# Substitutions in a minibinder against a bacterial deaminase-reductase domain protein

The target was a bacterial bifunctional deaminase-reductase C-terminal domain-containing protein.

Target sequence: MTTHFYTATSLDGFIATTEHSLEWLFAQDFDMEGPMAYPAFVDGIGALVMGASTYEWLLRSGEPWGYTQPTWVLTHRELHIPKGADIRLTQAGIVQVHEEMTAAAGGKDLWIAGGGGVAAEFAAAGLLDEVWIQYAPVMLGAGQPLFTGRLDLELVDSARNRDFLCGRYRVRRASTGEAPATRLLDES

Starting binder sequence: GKMPFTRERVRELMRQLREIARNGADPDRQIKERIIRFFREMDFRGLSPENEKLFTTLMHTLRFMALQTGHDEVYEEMQRLVEEDRAQ

Computed backbone of the complex, before any changes:
């Protein structure tokens, strides 16, 4: 069981424009069945988590709810739950939410569907394992940043999907409070 | 009448969306309208297992792109049109 953050981004690190335009992403050539493509990724997912903003954004689409997996929404508010959706509104901390997702996932993986702030919270708790980035060949110059804060990564796989450069990264774990770069400097 | 849902028509949709995105006078509106027209025109009833998989692939792809760009209203209308078609 692995916890993932999966997103597309401009080459300069923005996941959306300030105007929330469609064209920058739709302009790109890709194979929906190509390597690291979203449909194959989401097939391996047994539970989702998202923040209230992302959830409210998805609620604008109304019914039916587009995900079959149980979905945790991190919120202090009572929000509408679409008919037939398995939505679990929660104020629980990240560790408890992760445990609940794992139990419900049926042996499949976990996906932090949004946004970068929720991904950062899971990372800070040591509960984000992999990051998947689909780099579009565009510089946006501004917009919603891919990630907030520092996260050290190791590239474990990459592929080209037509216009996209796709990478799968493992999140590096600090060993018992020691930073690897500090050790290297001490040895030289 | 509605048109058969096929891989060739899905490929043409994606090509047309790229062309609109690159060259359209009002690309965001035109992308939305083109997607909605596709789902209005296609027959989603009685799909083969292969075409059910293609359908699921397309829905996931467009949902992801809509979520990524903040335009879930497109996905809502897509779903409504599919449900209407399949309820006939």
């Amino acid at each position: 069981m692995t916890t993932h953050f999966y997103t597309a981004t401009s080459l300069d690190g923005f996941i959306a424009t300030t105007e929330h335009s469609l064209e920058w992403l739709f302009a790109q050539d890709f194979d929906m069945e190509g390597p690291m493509a979203y449909p194959a990724f989401v097939d391996g997912i047994g539970a989702l988590v998202m923040g209230a903003s992302t959830y409210e954004w998805l609620l604008r689409s109304g019914e039916p709810w587009g995900y079959t997996q149980p979905t945790w929404v991190l919120t202090h508010r009572e929000l509408h739950i679409p008919k037939g959706a398995d939505i679990r509104l929660t104020q629980a901390g990240i560790v408890q939410v992760h445990e609940e997702m794992t139990a419900a996932a049926g042996g499949k993986d976990l996906w932090i569907a949004g946004g970068g702030g929720v991904a950062a919270e899971f990372a800070a708790a040591g509960l984000l394992d992999e990051v998947w980035i689909q780099y579009a060949p565009v510089m946006l110059g501004a917009g919603q940043p891919l990630f907030t804060g520092r996260l050290d990564l190791e590239l474990v796989d990459s592929a080209r999907n037509r216009d996209f450069l796709c990478g799968r990264y493992r999140v590096r774990r600090a060993s018992t409070g020691e930073a690897p770069a500090t050790r290297l400097l001490d040895e030289s | 009448g509605k048109m058969p849902f096929t891989r060739e028509r899905v490929r043409e949709l994606m090509r047309q969306l790229r062309e609109i995105a690159r060259n359209g006078a009002d690309p965001d509106r035109q992308i939305k309208e083109r997607i909605i027209r596709f789902f209005r025109e296609m027959d989603f009833r009685g799909l083969s297992p292969e075409n059910e998989k293609l359908f699921t692939t397309l829905m996931h792809t467009l949902r992801f792109m809509a979520l990524q760009t903040g335009h879930d209203e497109v996905y809502e209308e897509m779903q409504r049109l599919v449900e209407e078609d399949r309820a006939q």

All structures and binding effects described here were predicted by computation, not measured in a laboratory.

## Round 1: G70D

According to the prediction, the G70D variant bound about as well as the starting design, which remained the incumbent. Binder Gly70, in the loop between helices 3 and 4, had made a backbone hydrogen bond to target Trp57. Aspartate instead rested against Trp57 and hydrogen-bonded to target His20, apparently an even exchange.

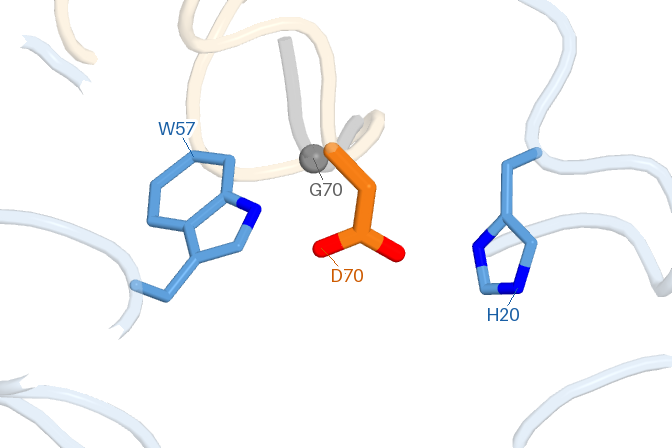
G70D beside target His20 and Trp57, with the old residue in gray, the new side chain in orange and target residues in blue. The close-ups each come from a single predicted structure, whose polar contacts are dashed; the description keeps to bonds found in a majority of the models.

## Round 2: L67A

The L67A form was predicted to grip the target more tightly and became the incumbent. Leu67, in binder helix 3, had lain against target Trp57 and Leu58, whereas alanine only grazed Leu58. Removing hydrophobic contact usually carries a cost, so the gain suggested that leucine had crowded this site.

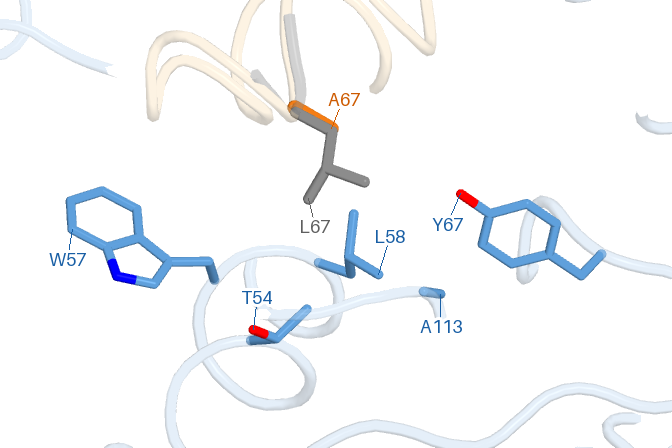
L67A among target Thr54, Trp57, Leu58, Tyr67 and Ala113.

## Round 3: A66L

With A66L, computed affinity improved, and the substitution was carried forward. Ala66 in binder helix 3 had made no steady target contact, but leucine reached the ring of target Phe26. The added hydrophobic contact probably outweighed the accompanying loss of contact between binder Gln68 and target Leu25.

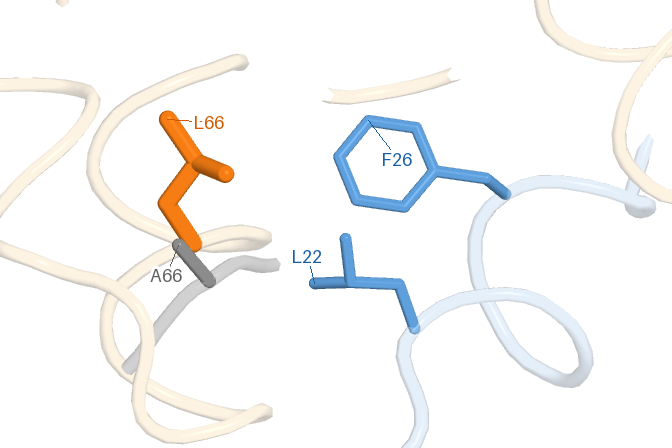
A66L with target Leu22 and Phe26.

## Round 4: I31K

The I31K variant was expected to show far weaker binding than the incumbent and was discarded. Ile31 in binder helix 2 had nestled against target Leu22, Glu23 and Phe26. The lysine variant could not be placed reliably on the target, so its contacts were unknown. A likely cause was the cost of burying a charge in a largely hydrophobic patch.

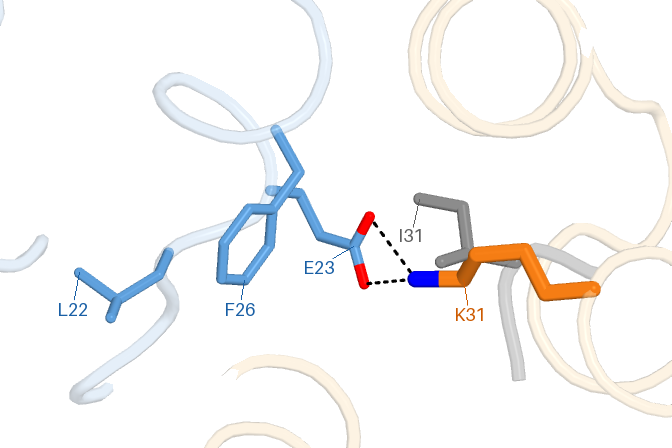
I31K with target Leu22, Glu23 and Phe26.

## Round 5: R63Q

The binder with R63Q was predicted to bind about as avidly as the incumbent, which was retained. Arg63 in binder helix 3 had touched target Gly66 and Tyr67. Glutamine lost the close fit against Gly66 but kept both the hydrogen bond to its backbone and the Tyr67 contact, suggesting that the positive charge was dispensable.

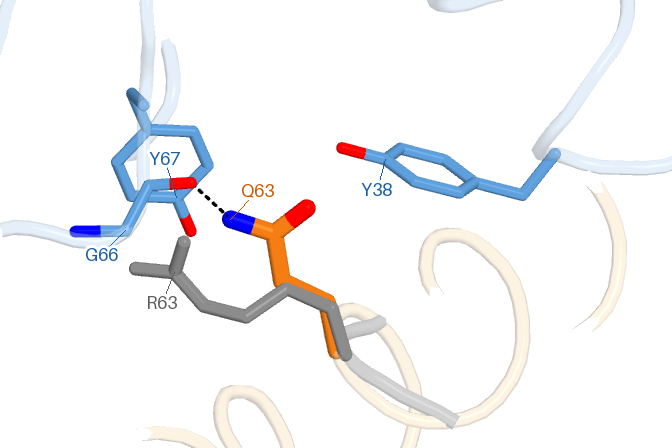
R63Q near target Tyr38, Gly66 and Tyr67.

## Round 6: G70I

According to the prediction, the G70I variant bound worse than the incumbent, so glycine stayed. The backbone of binder Gly70 was by now hydrogen-bonded to target Arg60. Isoleucine exchanged this bond for contact with target His20 and Trp57, and binder Glu76 lost its hydrogen bond to the backbone of target Gly62. Since aspartate had been tolerated in the starting design, the loop may have been strained specifically by a bulky, β-branched residue.

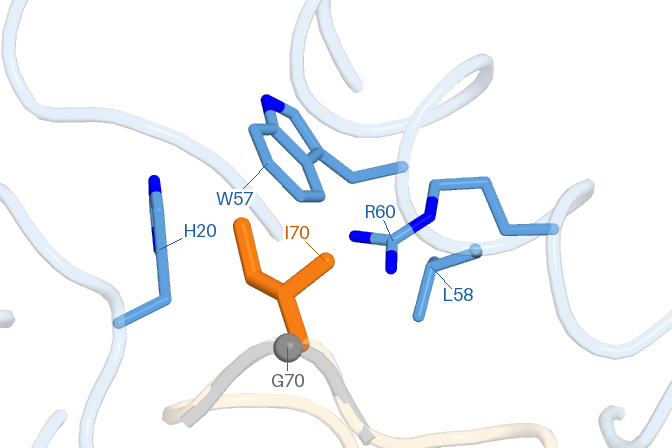
G70I among target His20, Trp57, Leu58 and Arg60.

## Round 7: D72M and E76A

The form carrying D72M and E76A was modelled as gripping the target more tightly and became the incumbent. Both positions lay in binder helix 4. Met72 touched target Leu58, as aspartate had. Ala76 met target Pro64, giving up glutamate's hydrogen bonds to target Ser61 and the Gly62 backbone. Nonpolar side chains plausibly suited leucine and proline better, but neither substitution was tested alone, so the credit belonged to the pair.

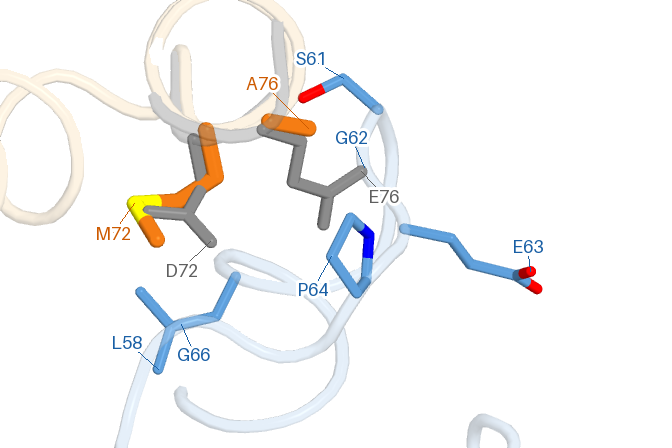
D72M and E76A with target Leu58, Ser61, Gly62 and Pro64.

## Round 8: R22K

With R22K, computed affinity was essentially maintained, and the incumbent stood. Arg22 in binder helix 1 had formed a salt bridge with target Asp163 and a hydrogen bond to the backbone of target Ala27. Lysine merely leaned against Ala27, implying that those polar interactions had offered little net benefit.

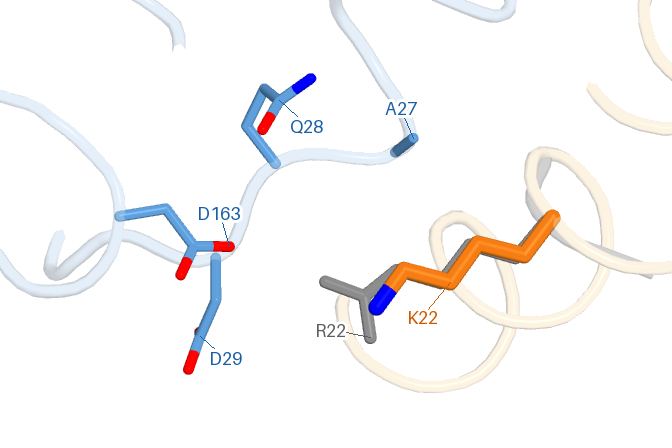
R22K near target Ala27, Gln28, Asp29 and Asp163.

## Round 9: R63Q

The R63Q variant, now built on the design containing Met72 and Ala76, was expected to show binding on par with the incumbent and was not kept. Glutamine again preserved the hydrogen bond to the target's Gly66 backbone and the contact with target Tyr67. The changes in helix 4 had apparently left this position's tolerance intact.

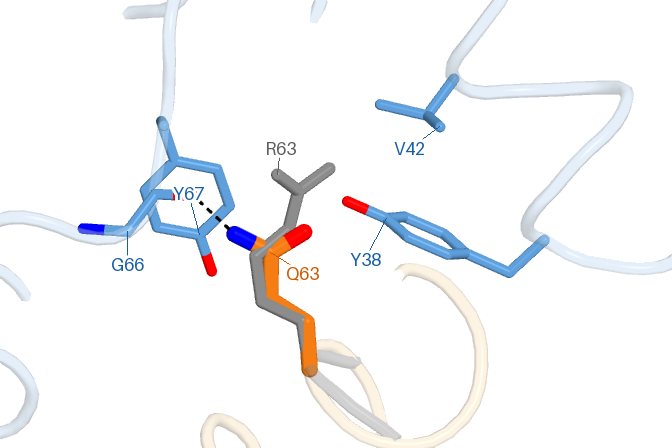
R63Q with target Tyr38, Val42, Gly66 and Tyr67.

## Round 10: H71Y and E73N

The binder with H71Y and E73N was predicted to bind about as avidly as the incumbent, and neither substitution was adopted. In the binder loop, Tyr71 reproduced histidine's contacts with target His20 and Leu22, including the hydrogen bond to the His20 backbone. In helix 4, Asn73 kept glutamate's hydrogen bond to target Ser61. The backbones of binder Met72 and Asn73 also gained bonds to that serine, without evident benefit.

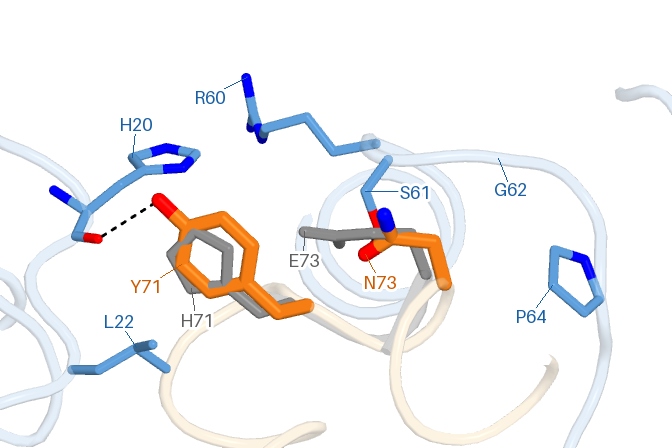
H71Y and E73N near target His20, Leu22 and Ser61.

## Round 11: R7M

According to the prediction, the R7M variant bound much like the incumbent, which stayed in place. Arg7 in binder helix 1 had formed a salt bridge with target Glu33, whereas methionine found no lasting partner. Salt bridges often contribute little when water competes for both charges, which may have been the case here.

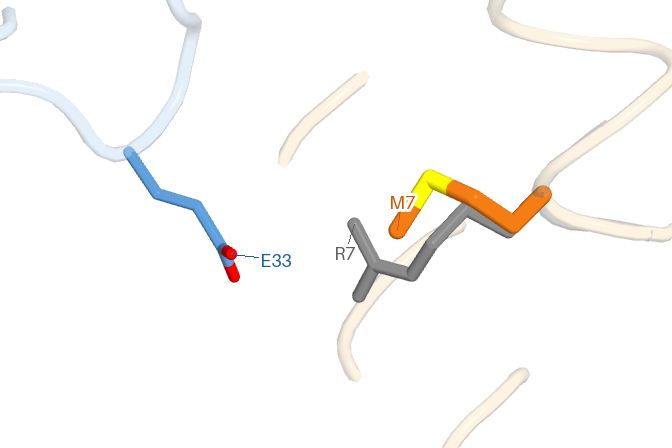
R7M with target Glu33.

## Round 12: D28N and R63Q

The form carrying D28N and R63Q was modelled as gripping the target about as tightly as the incumbent and was set aside. In binder helix 2, Asn28 retained aspartate's contacts with target Ser21 and Leu22 and its hydrogen bonds to the backbone of target Leu22 and Glu23. It also added a hydrogen bond to the Glu23 side chain, to no apparent advantage. Binder Gln63 behaved as before.

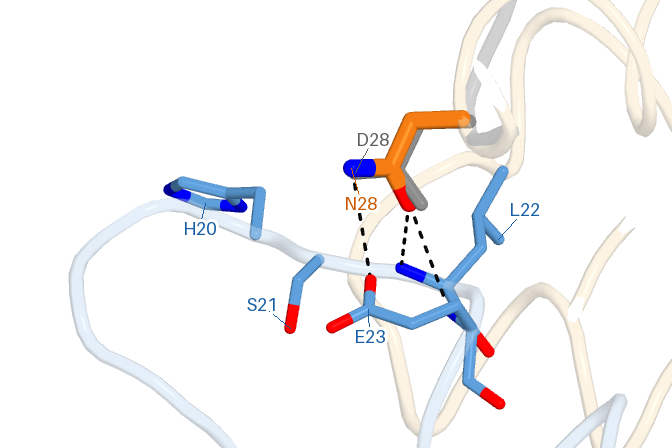
D28N beside target His20, Ser21, Leu22 and Glu23.

## Round 13: D28N

With D28N alone, computed affinity held roughly steady, and the incumbent was unchanged. Binder Asn28 again bonded to the backbone of target Leu22 and Glu23, although the extra bond to the Glu23 side chain did not recur. A short polar residue seemed to serve here with or without a charge.

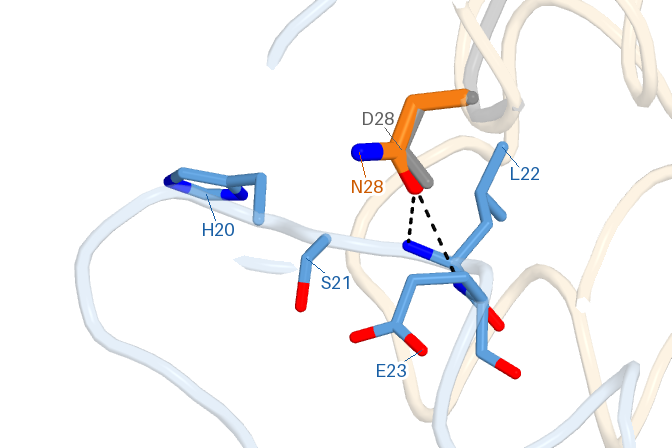
D28N with target His20, Ser21, Leu22 and Glu23.

## Round 14: R7L

The R7L variant was expected to show binding comparable to the incumbent's, so binder Arg7 remained. Like methionine, leucine gave up the salt bridge to target Glu33 and made no persistent contact in its place. This strengthened the inference that the bridge contributed little.

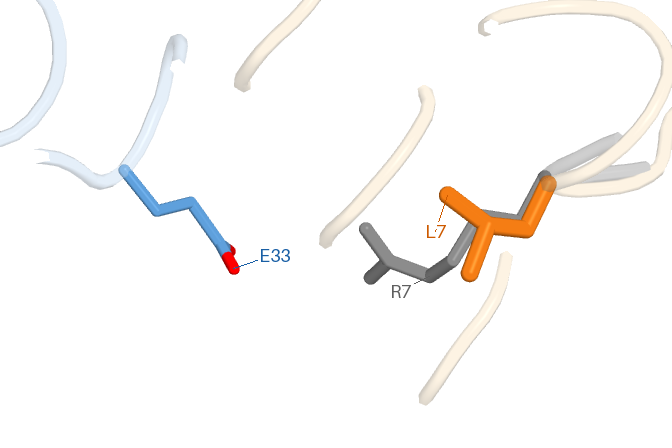
R7L with target Glu33.

## Round 15: L66Y

The binder with L66Y was predicted to bind less avidly than the incumbent and was rejected. Tyrosine kept leucine's contact with target Phe26 and also reached target Leu22. However, binder Ile31 lost touch with target Glu23, binder Thr69 parted from target Leu25, and binder Gly70 lost its hydrogen bond to target Arg60. The larger ring probably displaced its neighbours, making leucine the best fit of the three residues compared here.

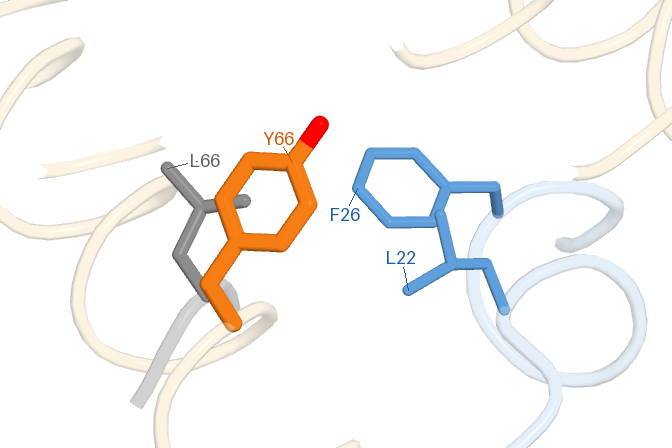
L66Y beside target Leu22 and Phe26.

## Round 16: H60Q

According to the prediction, the H60Q variant bound about as well as the incumbent, which was kept. In binder helix 3, glutamine lay against target Tyr38, Pro39 and Val42, just as histidine had. Covering this surface apparently did not require a ring.

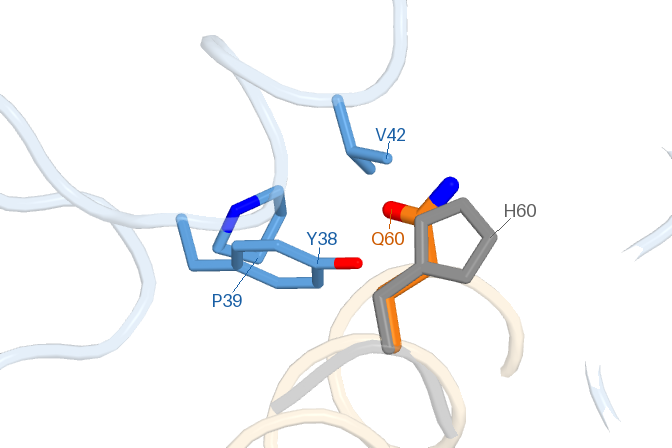
H60Q with target Tyr38, Pro39 and Val42.

## Round 17: A21L

The A21L form was modelled as gripping the target less tightly and was dropped. Ala21 in binder helix 1 had fitted against target Glu23, Phe26 and Ala27. Leucine lost the Phe26 contact, binder Arg22 separated from target Ala27 and Asp163, and binder Arg18 came near the like-charged target Arg162. Because R22K had shed arginine's polar bonds harmlessly, a broader displacement of the helix by the larger side chain seemed the likelier cause.

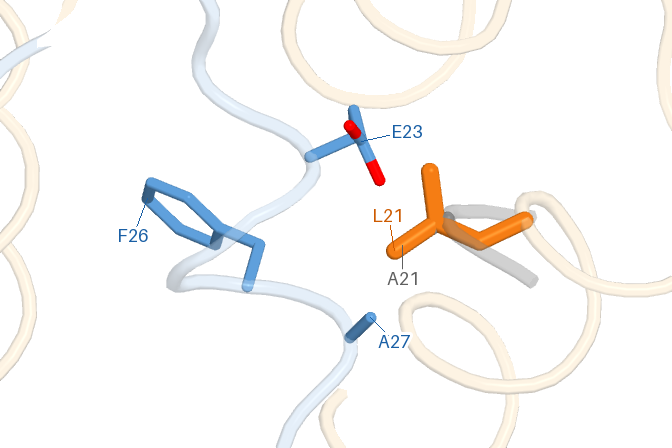
A21L among target Glu23, Phe26 and Ala27.

## Round 18: T57N

With T57N, computed affinity was about the same, and threonine was retained. In binder helix 3, asparagine preserved the contacts with target Met32 and Pro39 and added a hydrogen bond to target Glu33. That bond may have done little more than replace bonds to water.

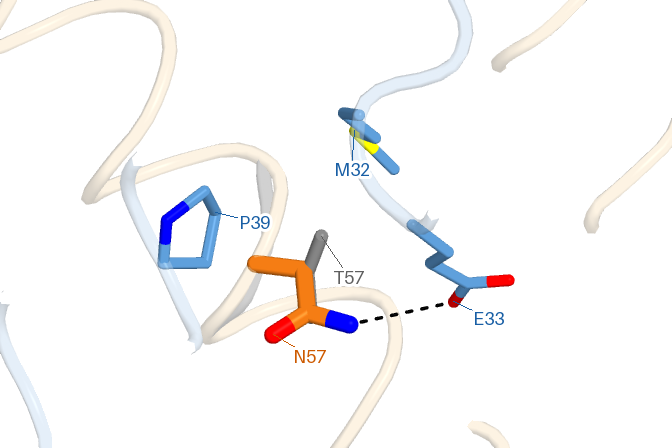
T57N near target Met32, Glu33 and Pro39.

## The final design: A66L, L67A, D72M and E76A

The best design overall was the incumbent established in round 7. It was predicted to bind far better than the starting design, and its interface was modelled with confidence.

Final binder sequence: GKMPFTRERVRELMRQLREIARNGADPDRQIKERIIRFFREMDFRGLSPENEKLFTTLMHTLRFMLAQTGHMEVYAEMQRLVEEDRAQ

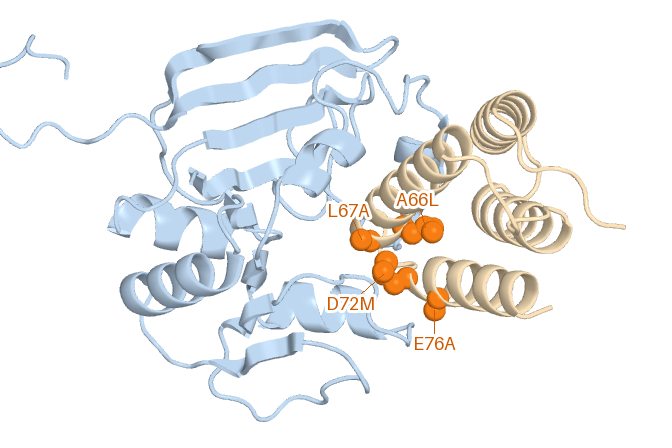
The whole final complex, with the target in pale blue, the binder in pale orange and the side chains changed by A66L, L67A, D72M and E76A as orange spheres.

## What the target wanted from a binder

The predictions favored hydrophobic side chains of well-matched size around target Phe26: alanine at binder position 21, isoleucine at 31 and leucine at 66. Near target Trp57, Leu58 and Pro64, they favored a small residue at binder position 67 and the nonpolar pair Met72 and Ala76. Binder Phe64 and Met65 supplied further nonpolar contact, and binder Gln68 hydrogen-bonded to the target backbone, but their importance went untested.

Several polar positions were more permissive. Binder positions 7, 22, 28, 57, 60 and 63, and 71 and 73 together, accepted the replacements tried, and extra hydrogen bonds there brought no clear predicted gain. The predictions argued most strongly against lysine at binder position 31, and also against the bulk of leucine at 21 or 67, tyrosine at 66 and isoleucine in the loop at 70.